Designing a minibinder for a Solanum peptidylprolyl isomerase

The target is a peptidylprolyl isomerase from Solanum, and the sequence used here may be a single domain of the protein.

Target sequence: MSVMINNSILWVWNLNSVTEDEDIYTIFSRFEIVIFAQIIRDLETWDSHCYGFIEFEDNEACELAYFNMYNAIIDDRRIHVSFSHETILNIQQDNNQHE

The starting design is a minibinder of 86 residues: MFEIVEQEEEEIDGYSLHLHLMIRKDENGNIEVFRAALMIIDENGDAYFLMATINVNVENLSEEEKEEIKEILKEEIEKMLEEFLQ

Predicted structure:
Amino acid sequence: MSVMINNSILWVWNLNSVTEDEDIYTIFSRFEIVIFAQIIRDLETWDSHCYGFIEFEDNEACELAYFNMYNAIIDDRRIHVSFSHETILNIQQDNNQHE
Amino acid sequence: MFEIVEQEEEEIDGYSLHLHLMIRKDENGNIEVFRAALMIIDENGDAYFLMATINVNVENLSEEEKEEIKEILKEEIEKMLEEFLQ
């Protein structure tokens, strides 16, 4: 396992409940290459929790998106953007010896 | 697309804590990513985000192995939370 810090994820919060994953993807793609965007929804009700996260191709893209979208308006709501501290681990399997 | 598989809510020291465990599967249905995301809301309504991610390159994880990985994620998130609260 290896641990590394990766700041390629941007959190968006204070979203309107009507905002959807595709809206976030499209809006943030204007600035940098977005790998995916997803709004967190309640496991039982499926209601929007009004926050989500966006993965960018690298740290620089994420930082540019942060500054470009700081205090932006989406669906008539002033949204907030935040970085996160992330710990990344990797697990692999070595079943055979190959070359 | 991540699939939420667990969620927990807790209140501690005036913070509201919202934990989501999620997985992403590859095109063959094997889990390629486990992620824990913790949103911490303080008394002023400001949010902070902590994440732990495990990338997996192993096919056909057993249910026991999946549970072990989820526990590793929870332990890592708890460690990060303790550091945040200091």

The site consists mostly of target strands. It offers the aromatic side chains W11, W13, F36, Y51 and F53, the acidic E55 and E86, and a loop containing I40, R41, D42, L43 and H49. In the starting design, the binder's fourth strand pairs through backbone hydrogen bonds with the target segment from H85 to I91, while its first strand lies against that loop.

All structures and binding outcomes here are computed, and none has been measured. Each variant is made from the working design, meaning the best design so far, and is compared with it.

1. What does F49Y, which adds a hydroxyl to a ring in the binder's fourth strand, do to binding? Prediction: It is predicted to weaken binding greatly. Binder F49 sits among target W11, W13, Y51, S82 and S84, and its backbone bonds to H85. With tyrosine, the binder cannot be placed reliably, so its new contacts are unknown. A hydroxyl may be hard to accommodate in these largely aromatic surroundings. The working design keeps F49.

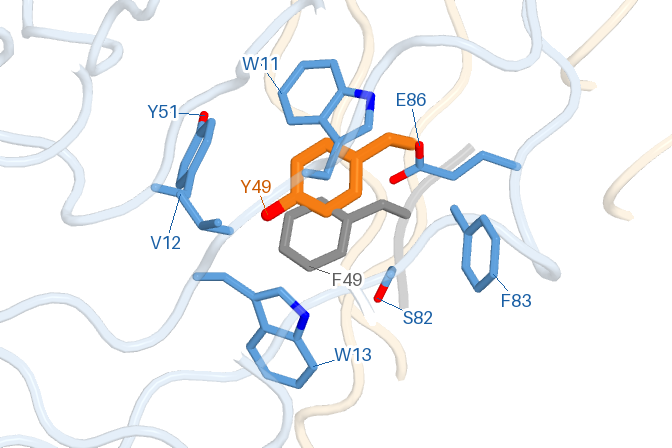
Binder F49Y is shown with the old side chain in gray, the new one in orange, and target residues including W11, W13 and Y51 in blue. Only one of the repeated predictions is pictured each time, with dashes for its possible hydrogen bonds; the description keeps to bonds found in a majority of the models.

2. How does the binder respond to D46S, which removes a charge from its fourth strand? Prediction: Binding is predicted to stay about the same. Aspartate and serine each only graze target W13, which suggests that the charge contributes little there. The substitution is not kept.

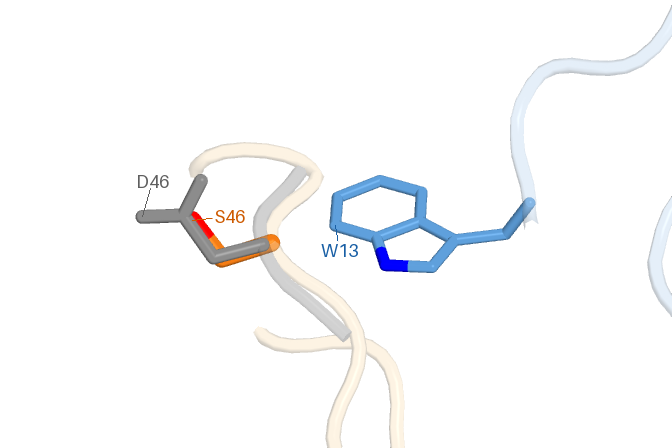
Binder D46S is shown beside target W13.

3. What happens when N57D puts an acid in a binder loop? Prediction: No appreciable change in binding is expected. The residue retains its backbone hydrogen bonding with target I91, while losing that with Q93 and its contact with Q92. These peripheral contacts seem dispensable. The working design keeps N57.

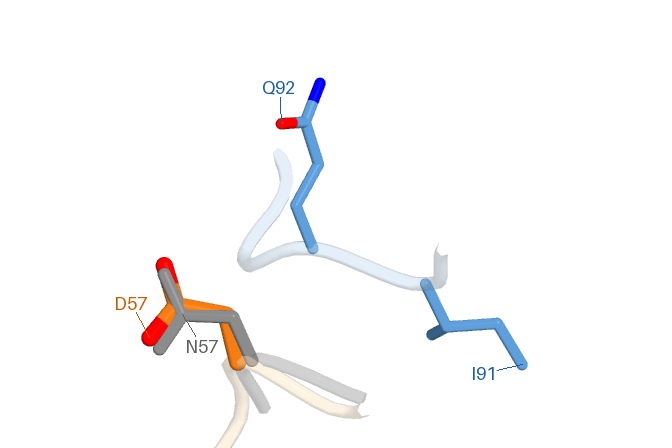
Binder N57D appears with target I91 and Q92.

4. What comes of pairing N55D in the binder's fourth strand with V58I in the following loop? Prediction: The pair is predicted to leave binding much as it is. Binder D55 still pairs with the backbone of target L89 and I91 but loses the hydrogen bond to N90. Binder I58 touches target Q92 and Q93 but no longer I91. A new salt bridge from binder R24 to target E55 may offset these losses. Neither substitution is kept.

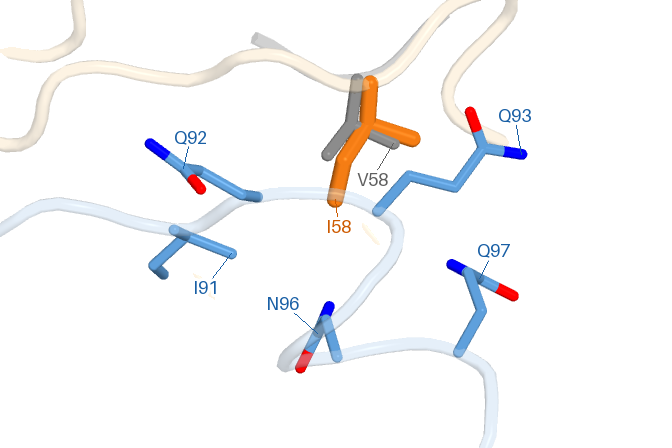
Binder V58I is drawn near target I91, Q92 and Q93.

5. What if two binder glutamates become hydrophobic, through E9F in the first strand and E59I in a loop? Prediction: Modelled binding is essentially unchanged. Binder F9 rests against target H49, which the glutamate only brushed, while binder I59 has no lasting partner on the target. The added ring contact brings no evident net benefit, and neither substitution is carried forward.

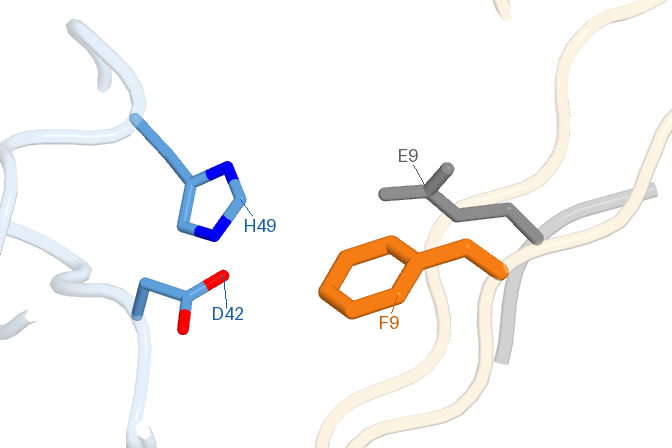
Binder E9F is shown with target D42 and H49.

6. How does A47M, a longer side chain in the binder's fourth strand, fare? Prediction: It is predicted to strengthen binding. Alanine reaches only target W13, whereas methionine reaches Y51 as well. Its flexible, nonpolar chain probably fills the space beside these rings. Elsewhere, binder H20 gains contact with target H49, and binder N57 and V58 lose some peripheral contacts. This variant becomes the working design.

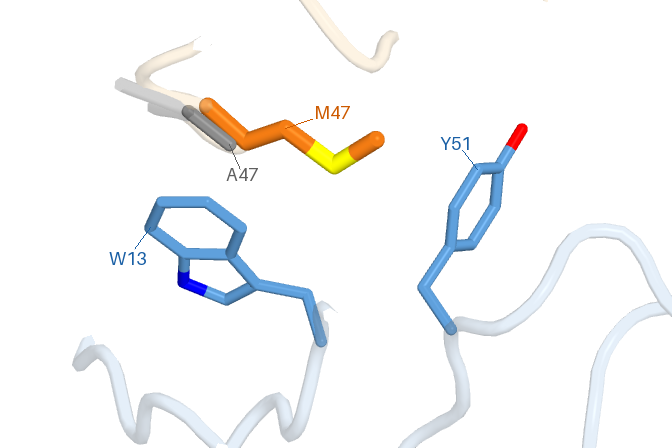
Binder A47M appears alongside target W13 and Y51.

7. What is the effect of A37V in the binder's third strand? Prediction: This substitution is predicted to weaken binding. Valine meets target W11 just as alanine does and finds no new partner. Among other shifts, binder M39 loses contact with target W11 and binder F49 with target S82, so the branched side chain may disturb its neighbours. A37 stays.

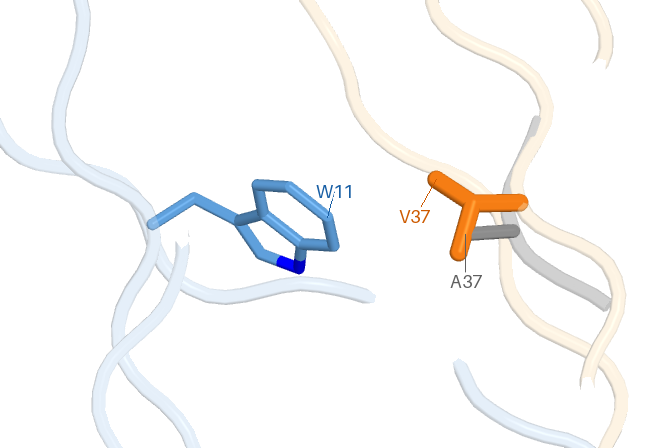
Binder A37V is drawn next to target W11.

8. Does H18E, in the binder's second strand, alter binding? Prediction: Binding is expected to hold steady. Histidine has only marginal contact with target H49 and Y51, while glutamate forms hydrogen bonds to them. The cost of stripping water from a carboxylate may cancel what those bonds provide. The working design keeps H18.

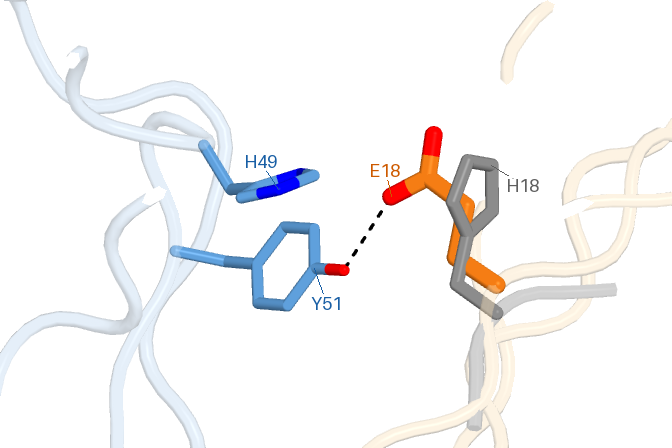
Binder H18E is shown with target H49 and Y51.

9. What follows from combining Q7R in the binder's first strand with R35S in its third? Prediction: Together they are predicted to weaken binding sharply. Binder Q7 hydrogen-bonds to the backbone of target R41 and L43 and lies against D42 and L43, and arginine trades all this for a salt bridge to D42. At binder position 35, serine loses the salt bridge to target E86. Either loss could matter, and this variant cannot separate them. Both substitutions are dropped.

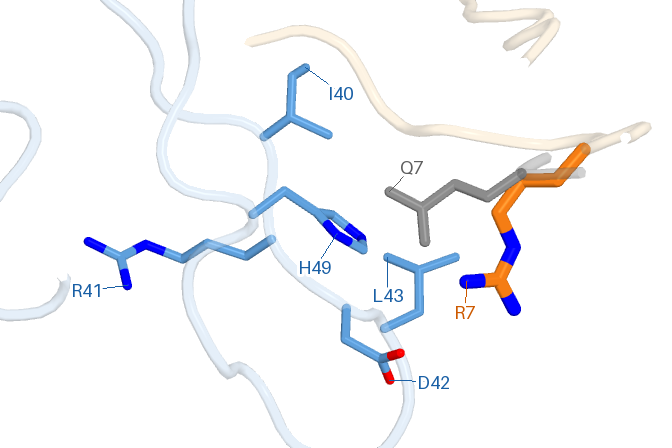
Binder Q7R appears near target R41, D42 and L43.

10. How do T53S in the binder's fourth strand and K70I in its helix act together? Prediction: The pair is predicted to strengthen binding. Serine preserves threonine's hydrogen bond to target E86 and backbone pairing with T87 and L89, and it also fits closely against E86. Binder position 70 has no stable target contact before or after. Elsewhere, binder R35 gains a salt bridge to target E55 and binder F49 a backbone hydrogen bond to target S84, although pairing with target H85 and I91 is lost. A shift in how the binder sits may explain the gain, but neither substitution can be credited alone. Both enter the working design.

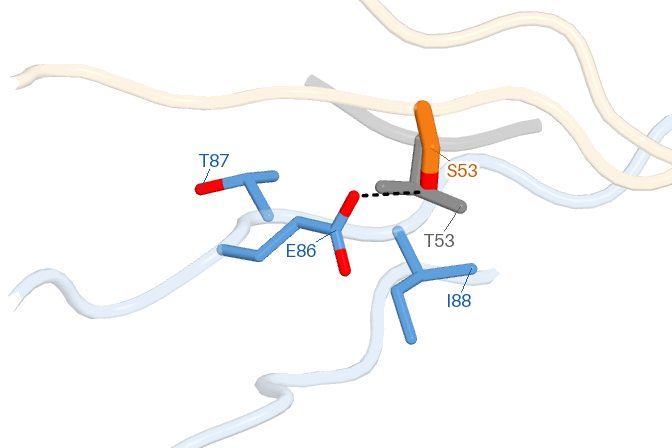
Binder T53S is drawn with target E86, T87 and I88.

11. What does lengthening an acid in the binder's fourth strand with D46E do? Prediction: Computed binding remains about level. Glutamate lies against target W13, which aspartate scarcely reaches, but the extra contact appears to be worth little. D46 stays.

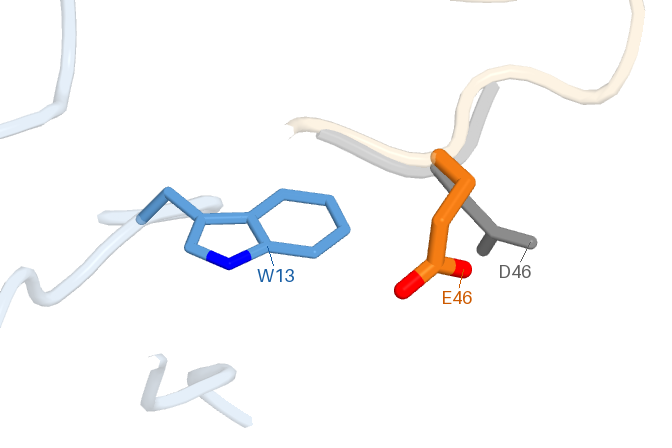
Binder D46E is shown next to target W13.

12. And what of an aromatic ring at the same binder position, D46Y? Prediction: It is predicted to make little difference to binding. Tyrosine settles against target W13, and binder I72 gains contact with target I91. Since serine, glutamate and tyrosine all perform like aspartate, binder position 46 looks tolerant. The working design is unchanged.

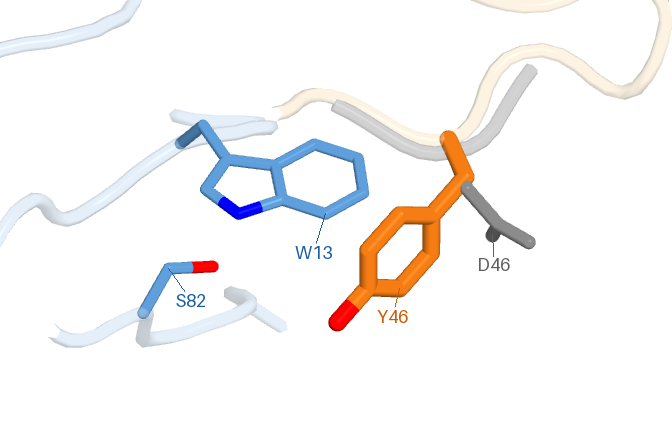
Binder D46Y appears with target W13 and S82.

13. What happens with R35H in the binder's third strand? Prediction: Binding is predicted to weaken greatly. Arginine forms salt bridges with target E55 and E86, whereas histidine holds no persistent target contact, probably because it is shorter and mostly uncharged. Binder R24 picks up a salt bridge to target E55, apparently without making up the loss. R35 stays.

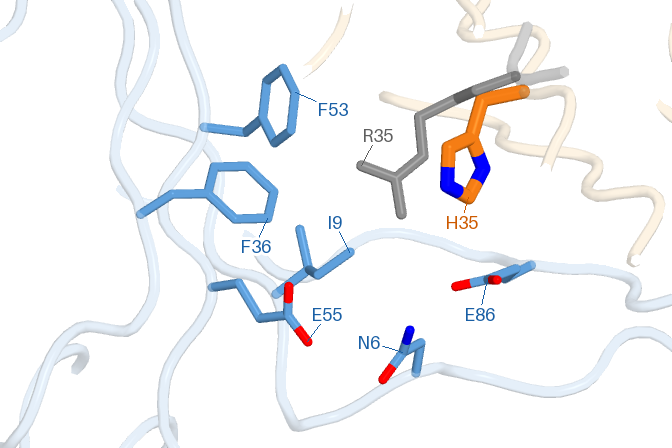
Binder R35H is drawn among target residues including F53, E55 and E86.

14. How does M51F, in the binder's fourth strand, affect the complex? Prediction: It is predicted to weaken binding. Methionine contacts target I9, W11, S84 and E86. Phenylalanine exchanges target S84 for F53 and keeps the rest, while binder M1 loses touch with target Q38. The contacts give no clear cause, though a rigid ring may fit less well than a flexible chain. M51 is retained.

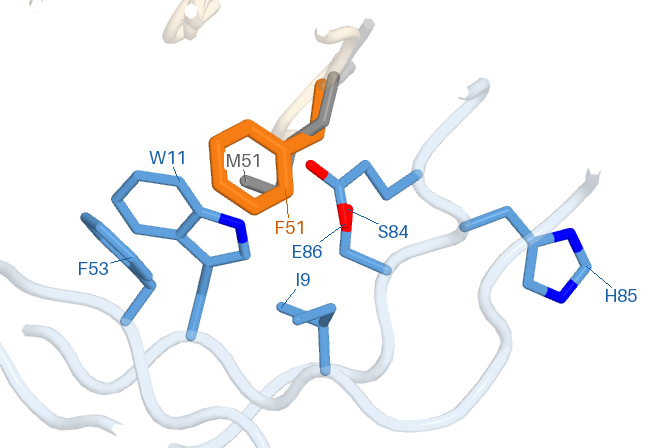
Binder M51F is shown with target I9, W11, F53, S84 and E86.

15. What results from shortening a side chain in the binder's third strand with M39A? Prediction: The substitution is predicted to strengthen binding. Alanine touches target Y51 as methionine does, so the contacts do not explain the gain. One possibility is less crowding around that ring, which binder M47 and F49 also touch. M39A joins the working design.

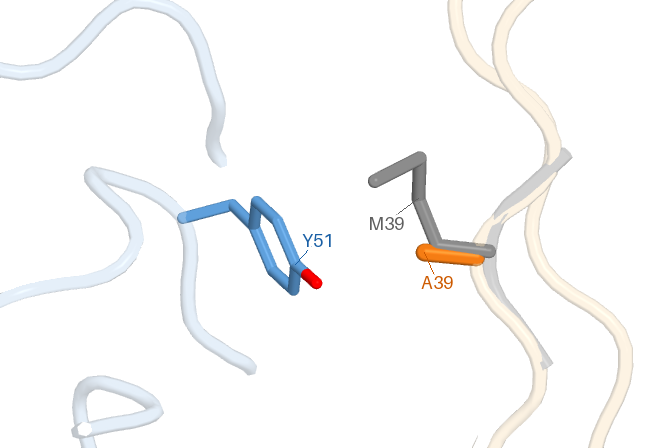
Binder M39A appears beside target Y51.

16. What does a small polar residue do in the binder's third strand, as in R35T? Prediction: Threonine is predicted to weaken binding. In the working design, arginine lies against target F53 and bridges to E55 and E86, and threonine keeps none of these contacts. As with histidine, the likely cause is lost reach and charge. The variant is set aside.

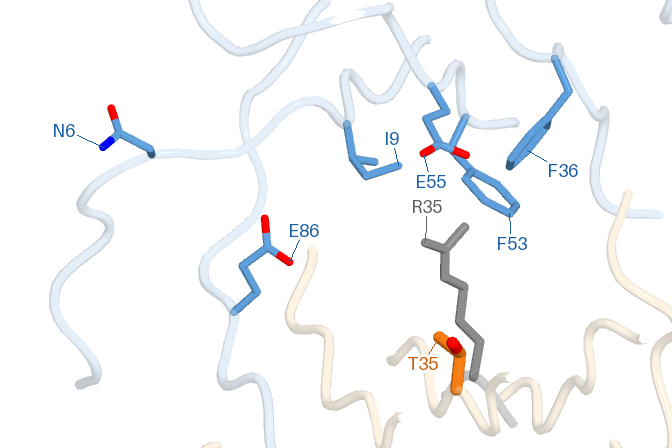
Binder R35T is drawn with target residues including F53, E55 and E86.

17. How does the binder fare with V5I in its first strand and M47P in its fourth? Prediction: The combination is predicted to weaken binding. Binder position 5 only skims target L43 either way. Proline keeps contact with target W13 but loses Y51, and the salt bridge from binder R35 to target E55 disappears. Proline, which generally suits strands poorly, is the likelier cause, although it is not tested alone. Neither substitution is kept.

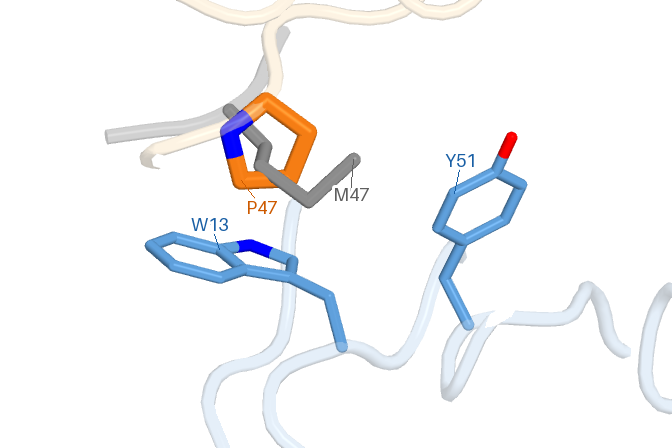
Binder M47P is shown near target W13 and Y51.

18. What if M47G removes that binder side chain altogether? Prediction: A large weakening of binding is predicted. Glycine loses target Y51 and hardly reaches W13. This supports the idea that nonpolar bulk against these rings matters, and glycine's flexibility may also loosen the strand. M47 stays.

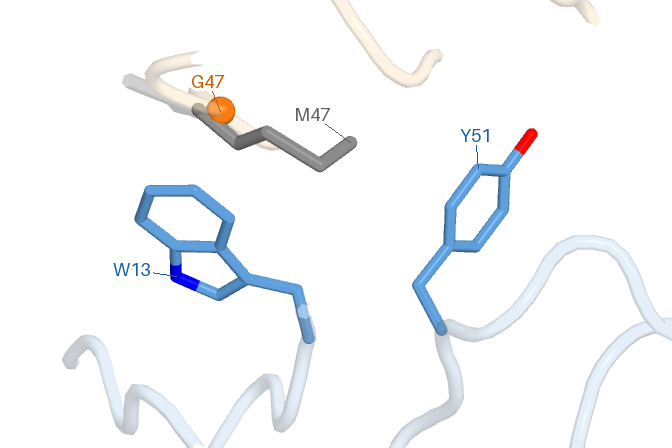
Binder M47G appears with target W13 and Y51.

19. What does reversing a charge in the binder's helix with E76K do? Prediction: Binding is predicted to be about the same. Lysine keeps glutamate's contact with target L89 and adds T87. Neither residue forms a salt bridge with the target, which may be why the charge matters little. E76 is retained.

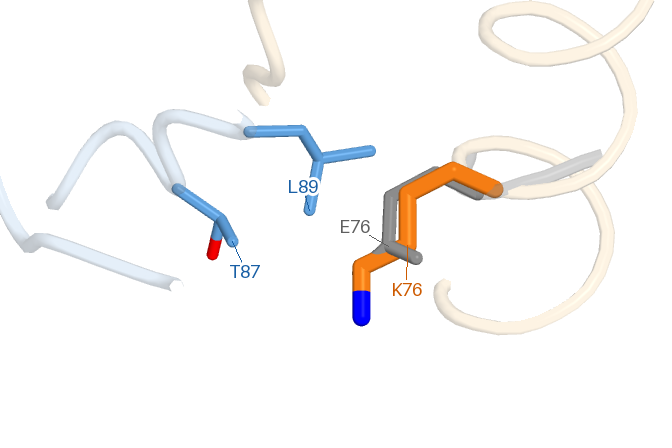
Binder E76K is drawn beside target T87 and L89.

The best design overall carries M39A, A47M, T53S and K70I, and it is predicted to bind far more strongly than the starting design, with a confidently modelled interface.

Final sequence: MFEIVEQEEEEIDGYSLHLHLMIRKDENGNIEVFRAALAIIDENGDMYFLMASINVNVENLSEEEKEEIIEILKEEIEKMLEEFLQ

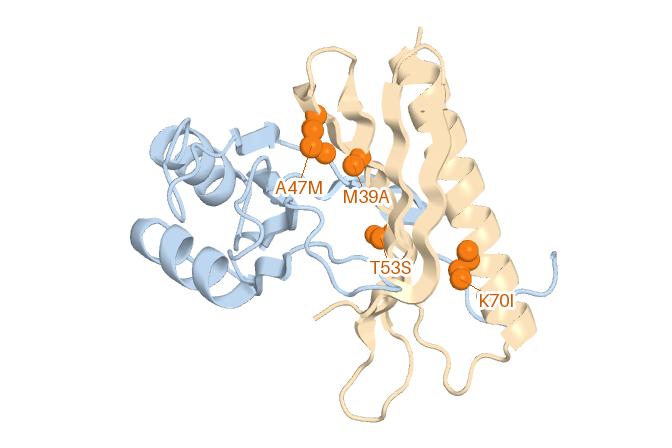
The whole final complex is shown with the target in pale blue, the binder in pale orange, and the side chains that differ from the start as orange spheres.

The predictions favor a binder that pairs a strand with the backbone of target T87 and L89 and covers the neighbouring aromatic surface with well-fitted nonpolar side chains. On the binder, that means methionine at 47 against target W13 and Y51, phenylalanine at 49 among target W11, W13 and Y51, and methionine at 51 against target I9 and W11. Beside them, binder positions 37 and 39 do better with alanine than with the larger residues compared.

Among polar contacts, the predictions favor a long, positive arginine at binder position 35, reaching target E55 and E86. Binder S53, which hydrogen-bonds to target E86, is favored together with binder I70. Binder Q7 holds the backbone of the target loop, although its own contribution is not isolated. Binder F2, H20 and M22 also meet the target's aromatic residues but remain untested.

The changes to avoid in the binder, as modelled, are a hydroxyl on the ring at 49, a shorter uncharged residue at 35, valine at 37, phenylalanine at 51, and glycine or probably proline at 47. Extra contacts from binder positions 9, 18, 46 and 76 bring little predicted benefit, so fit against the aromatic surface and charge pairing with target E55 and E86 appear to matter more than simply touching more of the target.